Biochemist: A proline, the second of a pair in a loop, stands out at this site on an HxlR family transcriptional regulator from an unclassified Paraburkholderia. Our starting point is a 70-residue minibinder.

Target: MDHTTLMVTEPNRHPKTSYTGTTSERDTFARDVLERVTSKWPLKVLQVVAETDQPLRFSRVHEQVDGISQKMLSQTLRMLEKEGLVTRTVFAQIPPRVEYEATKLGRDLLGEIVPVCRWIAARESAFVAARATFSCPTKPSES

Starting binder: SFSSLYKELLNDDGYDIFEVALFIFQLNDDDDAEDILKAFLKKQGFSPDEIKEEISEVKKFYEYFFLKKN

Co-folded model of the target and the binder:
């Protein structure tokens, strides 16, 4: 056991124990990445690309993600590439050919996120029921 | 026109927007290619800021792979 991480009840001038909850609460980087990857399309696109060890062309990814527009898929793949979760390979031919493949980082991240998503999905009825019994807050009805 | 070609490649032949953008630079002089790419991206629903970013990326890649020797 280790006592050097004792929780400090009050943040003050000594920031080495600025925790009043989880230790990662102030990590804006991790939150930022998680929000981008778990938004509407990126997680689904990453899953499709990661399901095979073969590189995929855009049209193959597009046909497997129901309802995504070509523009949104293009922007999603670019974002995933910028995060290092997908690799874009370009073949300089006429016309050019481009293929996409999940990186190890991308596969590892899926291995962490997908179980959480499945846990939530398995409890959809519980979340919906809770929302249905919740009364609309009346106190903020004033500006 | 070439506008019809780019739309056909995107919709009928399974090319993505990035592949079509590179192709536009293959087929046109730099000045014309930028104008054509802007019009193409606008038709795909890109905002002005998104267009600026996409053109920047496509130009960098085109210069690296197609104008420089490998």
């Amino acid at each position: 056991m280790d006592h050097t991480t004792l929780m400090v009840t009050e943040p003050n001038r000594h920031p080495k124990t600025s925790y009043t909850g989880t230790t990662s609460e102030r990590d804006t980087f991790a939150r930022d990445v998680l929000e981008r990857v778990t938004s509407k399309w990126p997680l689904k696109v990453l899953q499709v690309v990661a399901e095979t060890d073969q590189p995929l062309r855009f049209s193959r990814v597009h046909e497997q993600v129901d309802g995504i527009s070509q523009k949104m898929l293009s922007q999603t793949l670019r974002m995933l590439e910028k995060e290092g979760l997908v690799t874009r390979t370009v073949f300089a031919q006429i016309p050019p050919r481009v293929e996409y493949e999940a990186t190890k980082l991308g596969r590892d991240l899926l291995g962490e996120i997908v179980p959480v998503c499945r846990w939530i999905a398995a409890r959809e009825s519980a979340f919906v029921a809770a929302r249905a019994t919740f009364s609309c807050p009346t106190k903020p009805s004033e500006s | 026109s070439f506008s019809s070609l780019y739309k056909e490649l995107l919709n009928d032949d399974g090319y993505d927007i990035f592949e079509v953008a590179l192709f536009i630079f293959q087929l046109n002089d730099d000045d014309d290619a930028e104008d054509i790419l802007k019009a193409f991206l606008k038709k795909q629903g890109f905002s002005p800021d998104e267009i600026k970013e996409e053109i920047s990326e496509v130009k960098k890649f085109y210069e690296y792979f197609f104008l420089k020797k490998n």

Structural biologist: That proline is the target's P96. The site also takes in neighbouring strands and helices rich in arginine and lysine. All the structures and binding effects here are computed rather than measured, so they may be mistaken. Each round mutates the binder and compares it with the baseline, the best design so far.

Biochemist: Weaker or stronger: the binder with E50I/F66Y?

Structural biologist: Weaker, by prediction. In binder helix 4, E50 forms a salt bridge with target K71 and a hydrogen bond with Q75, while F66 rests on target A92 and P96. Isoleucine can supply neither polar interaction, but the variant has no reliable docking, and this round cannot separate the mutations.

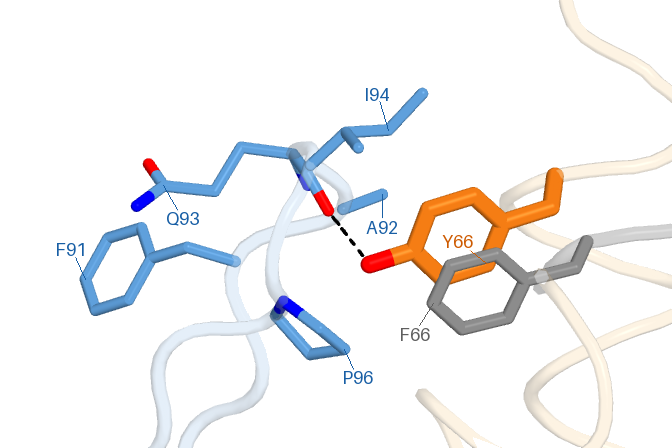
F66Y near target A92 and P96, with the old side chain gray, the new one orange and target residues blue. The close-ups each come from a single predicted structure, whose polar contacts are dashed; some don't hold up in repeat predictions, and the text doesn't count them.

Biochemist: F66Y alone: good idea or bad for binding?

Structural biologist: Neither, really. Predicted binding holds steady. The tyrosine keeps target A92 and loses P96, apparently at little cost. That points to E50I as the likelier problem in the pair. We keep the starting design.

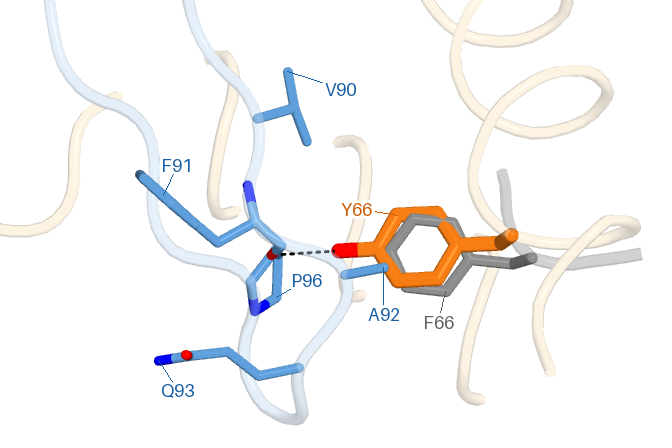
F66Y beside target V90, A92 and P96.

Biochemist: A colleague thinks I17L/F18S binds more poorly than the baseline. Is that true?

Structural biologist: The prediction agrees with your colleague. Both positions lie in binder helix 2, where I17 touches target Q70 and F18 lies against target R88 and V98. Serine is too small and polar to replace a phenyl ring, which may matter, though leucine also reshapes its neighbour. No dependable complex emerges to tell us more.

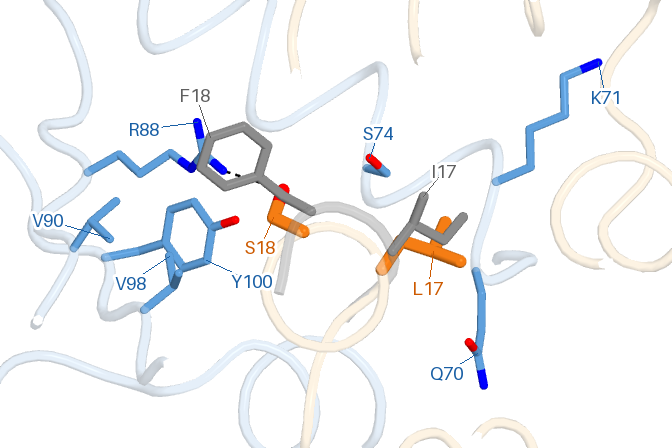
I17L/F18S with target Q70, R88 and V98.

Biochemist: What does I17M/F46P do to complex formation?

Structural biologist: It is predicted to disfavour it. Besides changing I17's fit against target Q70, this removes a binder loop ring that covers target K71 and Q75. Proline also restricts the backbone. Either mutation could be responsible, and the variant's placement is uncertain.

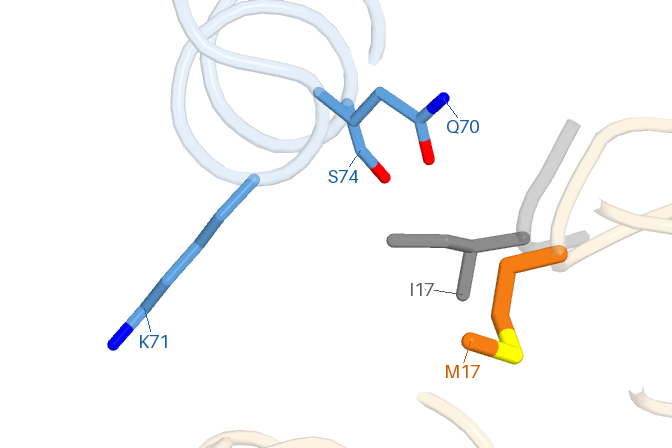
I17M near target Q70, K71 and S74.

Biochemist: Can D16M out-bind the baseline?

Structural biologist: No, it is expected to fall short. D16, in the loop before binder helix 2, sits against target F58 and hydrogen-bonds to target Y100. Methionine is longer and a poor substitute for a carboxylate acceptor. I infer that the short polar side chain helps seat this loop, since the variant finds no convincing position on the target.

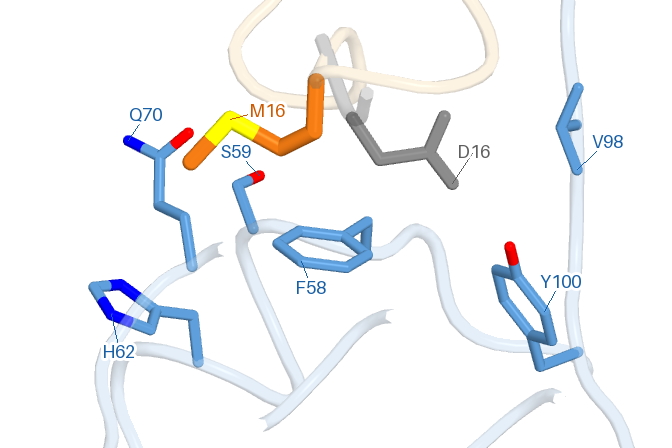
D16M with target F58 and Y100.

Biochemist: Is the binder weaker or stronger with F46Y?

Structural biologist: Neither, in the model. The new ring still lies on target K71, although it leaves Q75. An aromatic face against the lysine's hydrocarbon stem seems to serve with or without a hydroxyl. The baseline stays.

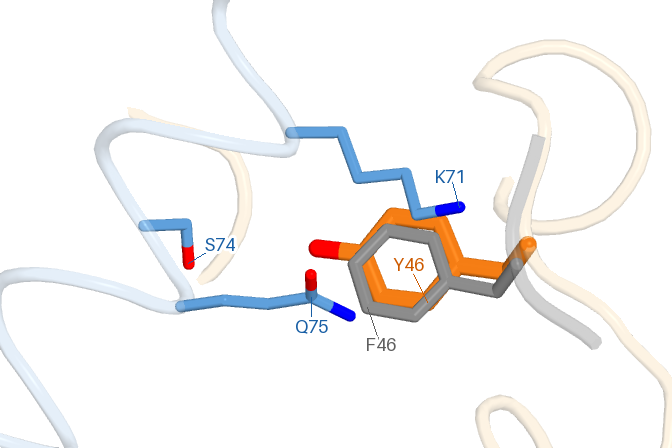
F46Y beside target K71, S74 and Q75.

Biochemist: Is G14V a good idea or a bad one?

Structural biologist: A good one: predicted affinity rises sharply. G14, in the binder loop after helix 1, only grazes target R57 and S59. Valine reaches target F58, S59, H62 and Q70, apparently filling space that glycine leaves empty.

Its neighbours adjust too. The backbone of binder Y15 gains a hydrogen bond to target Q70, and binder D16 settles against target Y100. Binder L10 stops packing on target Q70 and takes over target P95 from Y15. G14V becomes the baseline.

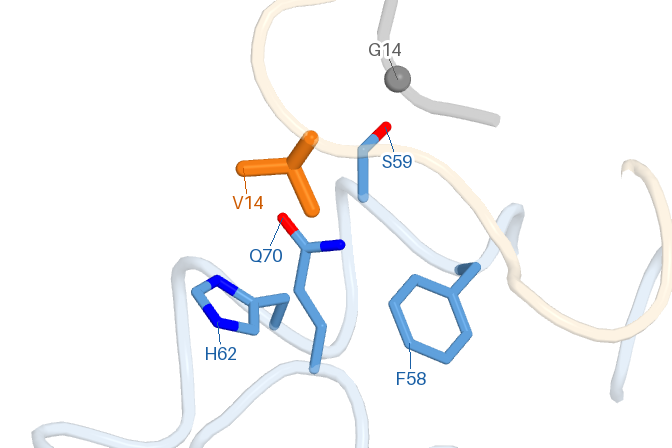
G14V among target F58, S59, H62 and Q70.

Biochemist: My colleague expects I17R/K69F to bind more poorly than this baseline. Do you?

Structural biologist: Yes, the computed binding is far weaker. Binder I17 now rests on target S74. Arginine instead hydrogen-bonds to the backbone of target Q70 and lies against K71, putting like charges together. Near the binder's tail, K69 only brushes target A92, and phenylalanine finds no lasting partner. Binder F18 trades target V98 for V90, while the binder's L10 and D16 lose their packing on target P95 and Y100. I suspect the arginine, but it is not isolated.

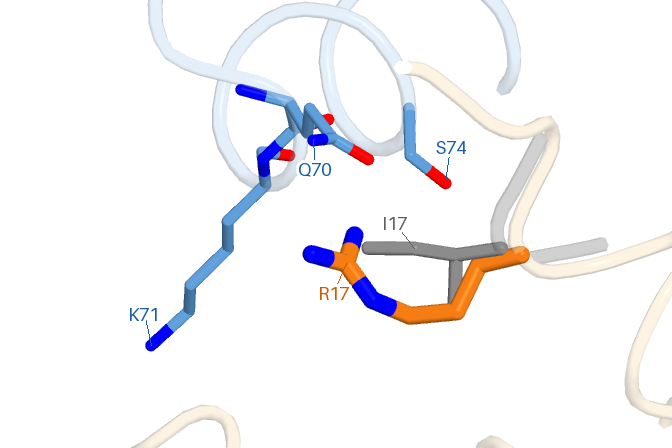
I17R with target Q70, K71 and S74.

Biochemist: Predict the effect of I17R/E54L on complex formation.

Structural biologist: It is predicted to be strongly disfavoured, with no trustworthy bound arrangement. Binder I17 gives way to arginine again, and leucine removes the salt bridge from E54, in binder helix 4, to target R78. Both make the binder more positive against a basic surface. Arginine is common to both large losses, which strengthens my suspicion without clearing E54L.

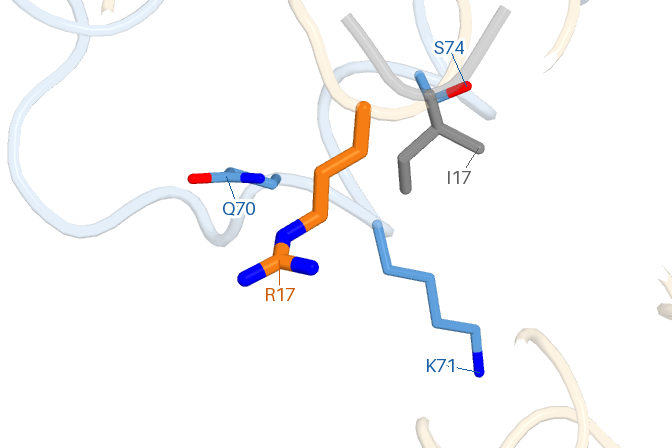
I17R near target Q70, K71 and S74, with the variant laid onto the earlier design's pose.

Biochemist: Can Y15W beat the baseline?

Structural biologist: No, the prediction is a tie. This binder loop residue hydrogen-bonds to target Q70 through its backbone, and tryptophan does the same. That probably explains why the larger ring makes little difference.

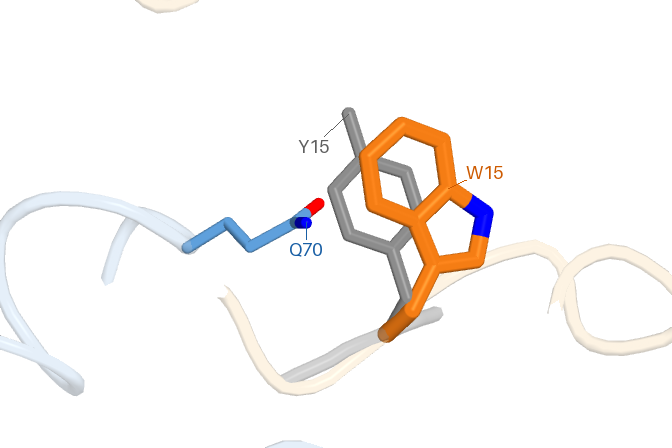
Y15W beside target Q70.

Biochemist: Weaker or stronger with L10I?

Structural biologist: Neither, as computed. L10, in binder helix 1, touches target P95, whereas isoleucine makes no persistent contact. That contact seems dispensable, and we keep leucine.

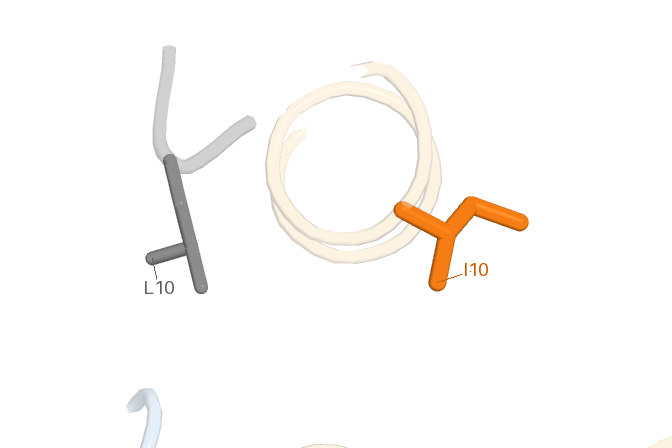
L10I, with the old binder laid onto the new pose and no target residue close enough to draw.

Biochemist: What about F46Y now that the binder has V14: good idea or bad?

Structural biologist: Neither again, with modelled binding about level. Tyrosine retains target K71 and loses Q75, and binder E53 also gives up a salt bridge to target R78. Either ring appears acceptable, so F46 stays.

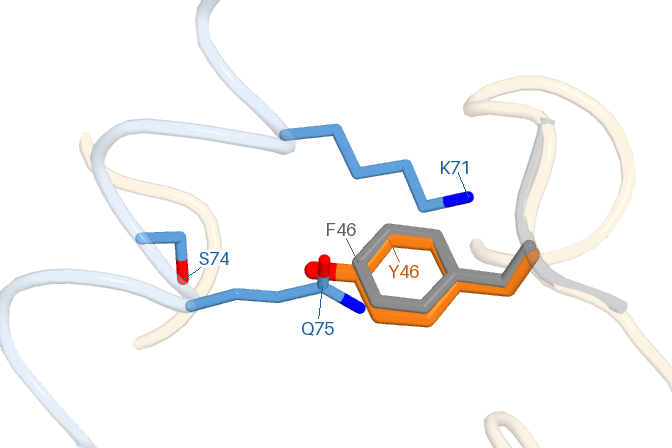
F46Y with target K71, S74 and Q75.

Biochemist: Is my colleague correct that K38R/F61M binds more poorly than the baseline?

Structural biologist: No, it is predicted to bind more strongly. Position 38, in binder helix 3, has no stable target contact with either side chain. F61, in binder helix 4, lies on target R88 and V90, while methionine just skims R88. Binder F18 gains target V90, and binder E19 loses target P96. Removing one ring may let another settle in, but the contacts do not clearly explain the gain, and neither mutation is tested alone. Both join G14V in the baseline.

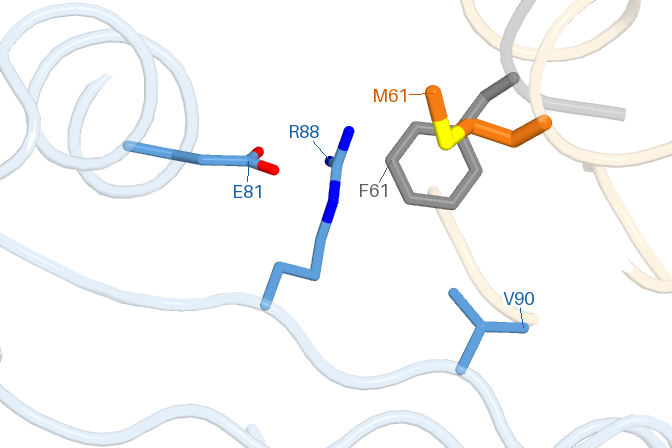
F61M near target E81, R88 and V90.

Biochemist: How should L22I/E57M affect complex formation?

Structural biologist: Unfavourably, according to the prediction. In binder helix 2, L22 sits on target P96, and isoleucine keeps that and adds V90. In helix 4, methionine preserves E57's packing on target R78 but loses its salt bridge to target R88. Binder F66 also comes off target P96. Either the lost charge pair or altered packing around the proline could be the cost, and neither mutation is kept.

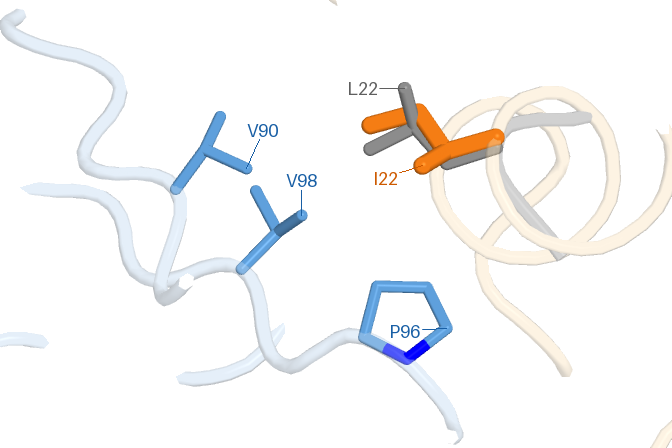
L22I beside target V90, P96 and V98.

Biochemist: Could I17P out-bind the baseline?

Structural biologist: No, its predicted binding is weaker. Binder I17 spans target Q70 and S74, while proline keeps S74 and swaps Q70 for F58. Packing on target Q70 also passes from binder V14 to Y15. Proline lacks isoleucine's reach and a backbone NH, so it may disturb the start of helix 2 and the loop before it.

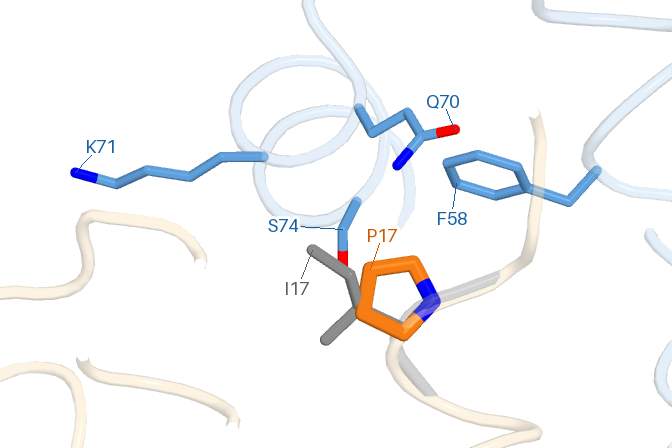
I17P with target F58, Q70 and S74.

Biochemist: Weaker or stronger: V14D?

Structural biologist: Neither, the model says. Aspartate gives up valine's contacts with target F58 and Q70, but keeps S59 and H62 and hydrogen-bonds to the histidine. Polar bonding may compensate for lost packing. So the benefit over glycine seems to come from having a small side chain here, which need not be hydrophobic. V14 stays.

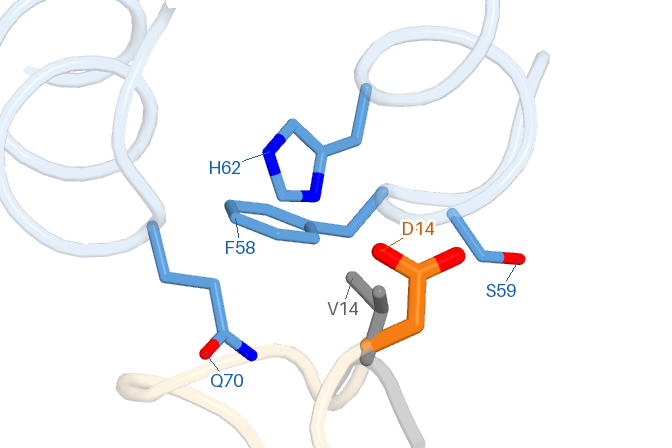
V14D among target F58, S59, H62 and Q70.

Biochemist: F18Y: good or bad for binding?

Structural biologist: Bad, as predicted binding drops. Binder F18 nestles against target R88, V90 and V98, and tyrosine retains only R88. Those valine side chains offer a hydroxyl no partner, so the extra polar bulk probably pushes the ring away.

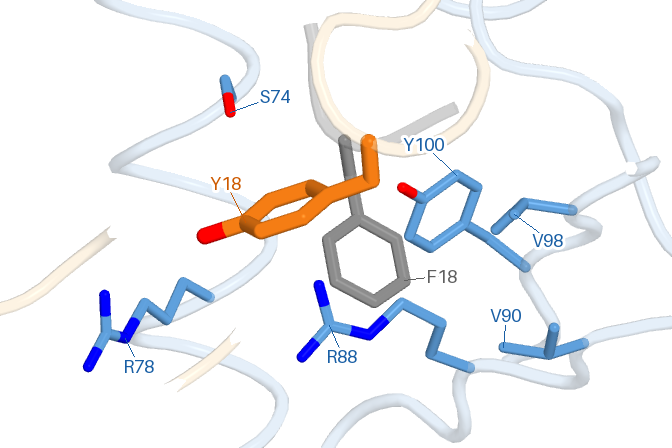
F18Y with target R88, V90 and V98.

Biochemist: My colleague thinks F65Y binds more poorly than the baseline. What is your opinion?

Structural biologist: Predicted binding is comparable. F65, late in binder helix 4, leans on target V90, and so does tyrosine. There is presumably room for a hydroxyl here that position 18 lacks. The baseline is unchanged.

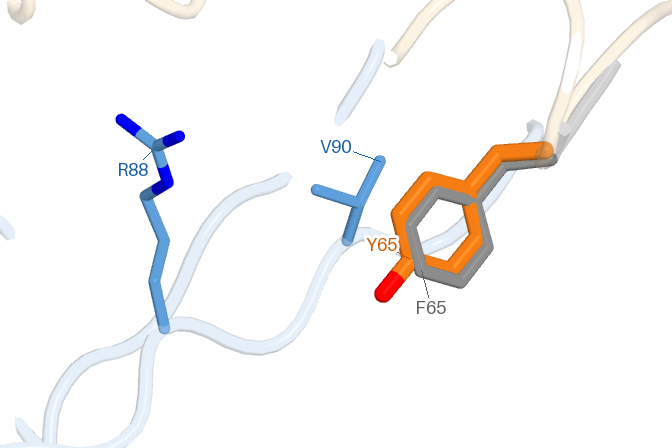
F65Y near target R88 and V90.

Biochemist: What do you predict for complex formation with E57M/F65Y?

Structural biologist: It should be essentially unaffected. Binder Y65 stays on target V90, and binder M57 stays on target R78 while losing the salt bridge to R88. Since F65Y alone is also neutral, that bridge looks expendable. This makes L22I the likelier cause of the L22I/E57M loss, despite its added contact.

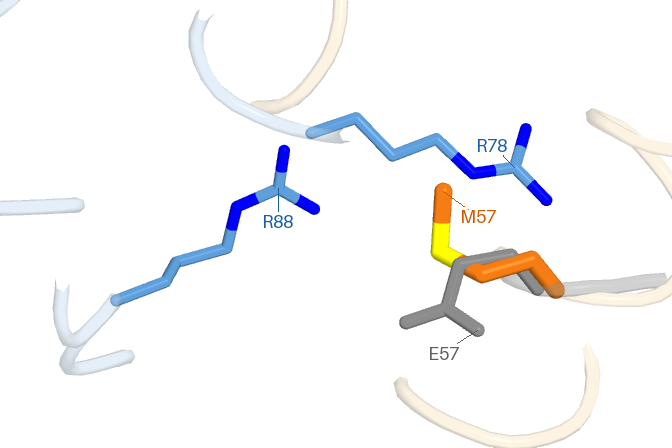
E57M beside target R78 and R88.

Biochemist: Which design comes out best overall?

Structural biologist: The one with G14V/K38R/F61M. It is predicted to bind far better than the start, with a confidently modelled interface.

Final binder: SFSSLYKELLNDDVYDIFEVALFIFQLNDDDDAEDILRAFLKKQGFSPDEIKEEISEVKKMYEYFFLKKN

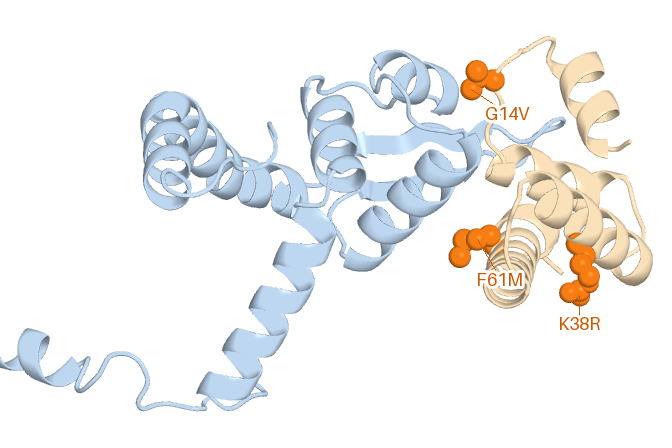
The whole final complex, with the target pale blue, the binder pale orange and side chains that differ from the start as orange spheres.

Biochemist: So what does this target want from a binder?

Structural biologist: The predictions favour a well-seated loop leading into helix 2. Binder position 14 takes a small side chain, valine or aspartate, against target S59 and H62. Position 16 suits aspartate, bonding to target Y100. Position 17 suits isoleucine, against target Q70 and S74, and position 18 suits phenylalanine, against target R88, V90 and V98.

Around target P96, the model places binder L22, F23, Q26 and F66, while binder E19 pairs with target R57. E19, F23 and Q26 are never varied, so their importance is untested. Binder glutamates at 50, 53 and 54 complement target K71 and R78, with E50 having the clearest support. Either phenylalanine or tyrosine serves at binder positions 46, 65 and 66, and R38 with M61 is favoured as a pair.

In the binder, the predictions argue against glycine at 14, methionine at 16, proline at 17 and tyrosine at 18. On less direct evidence, they also discourage arginine at 17, isoleucine at 22 and a hydrophobic replacement for E50.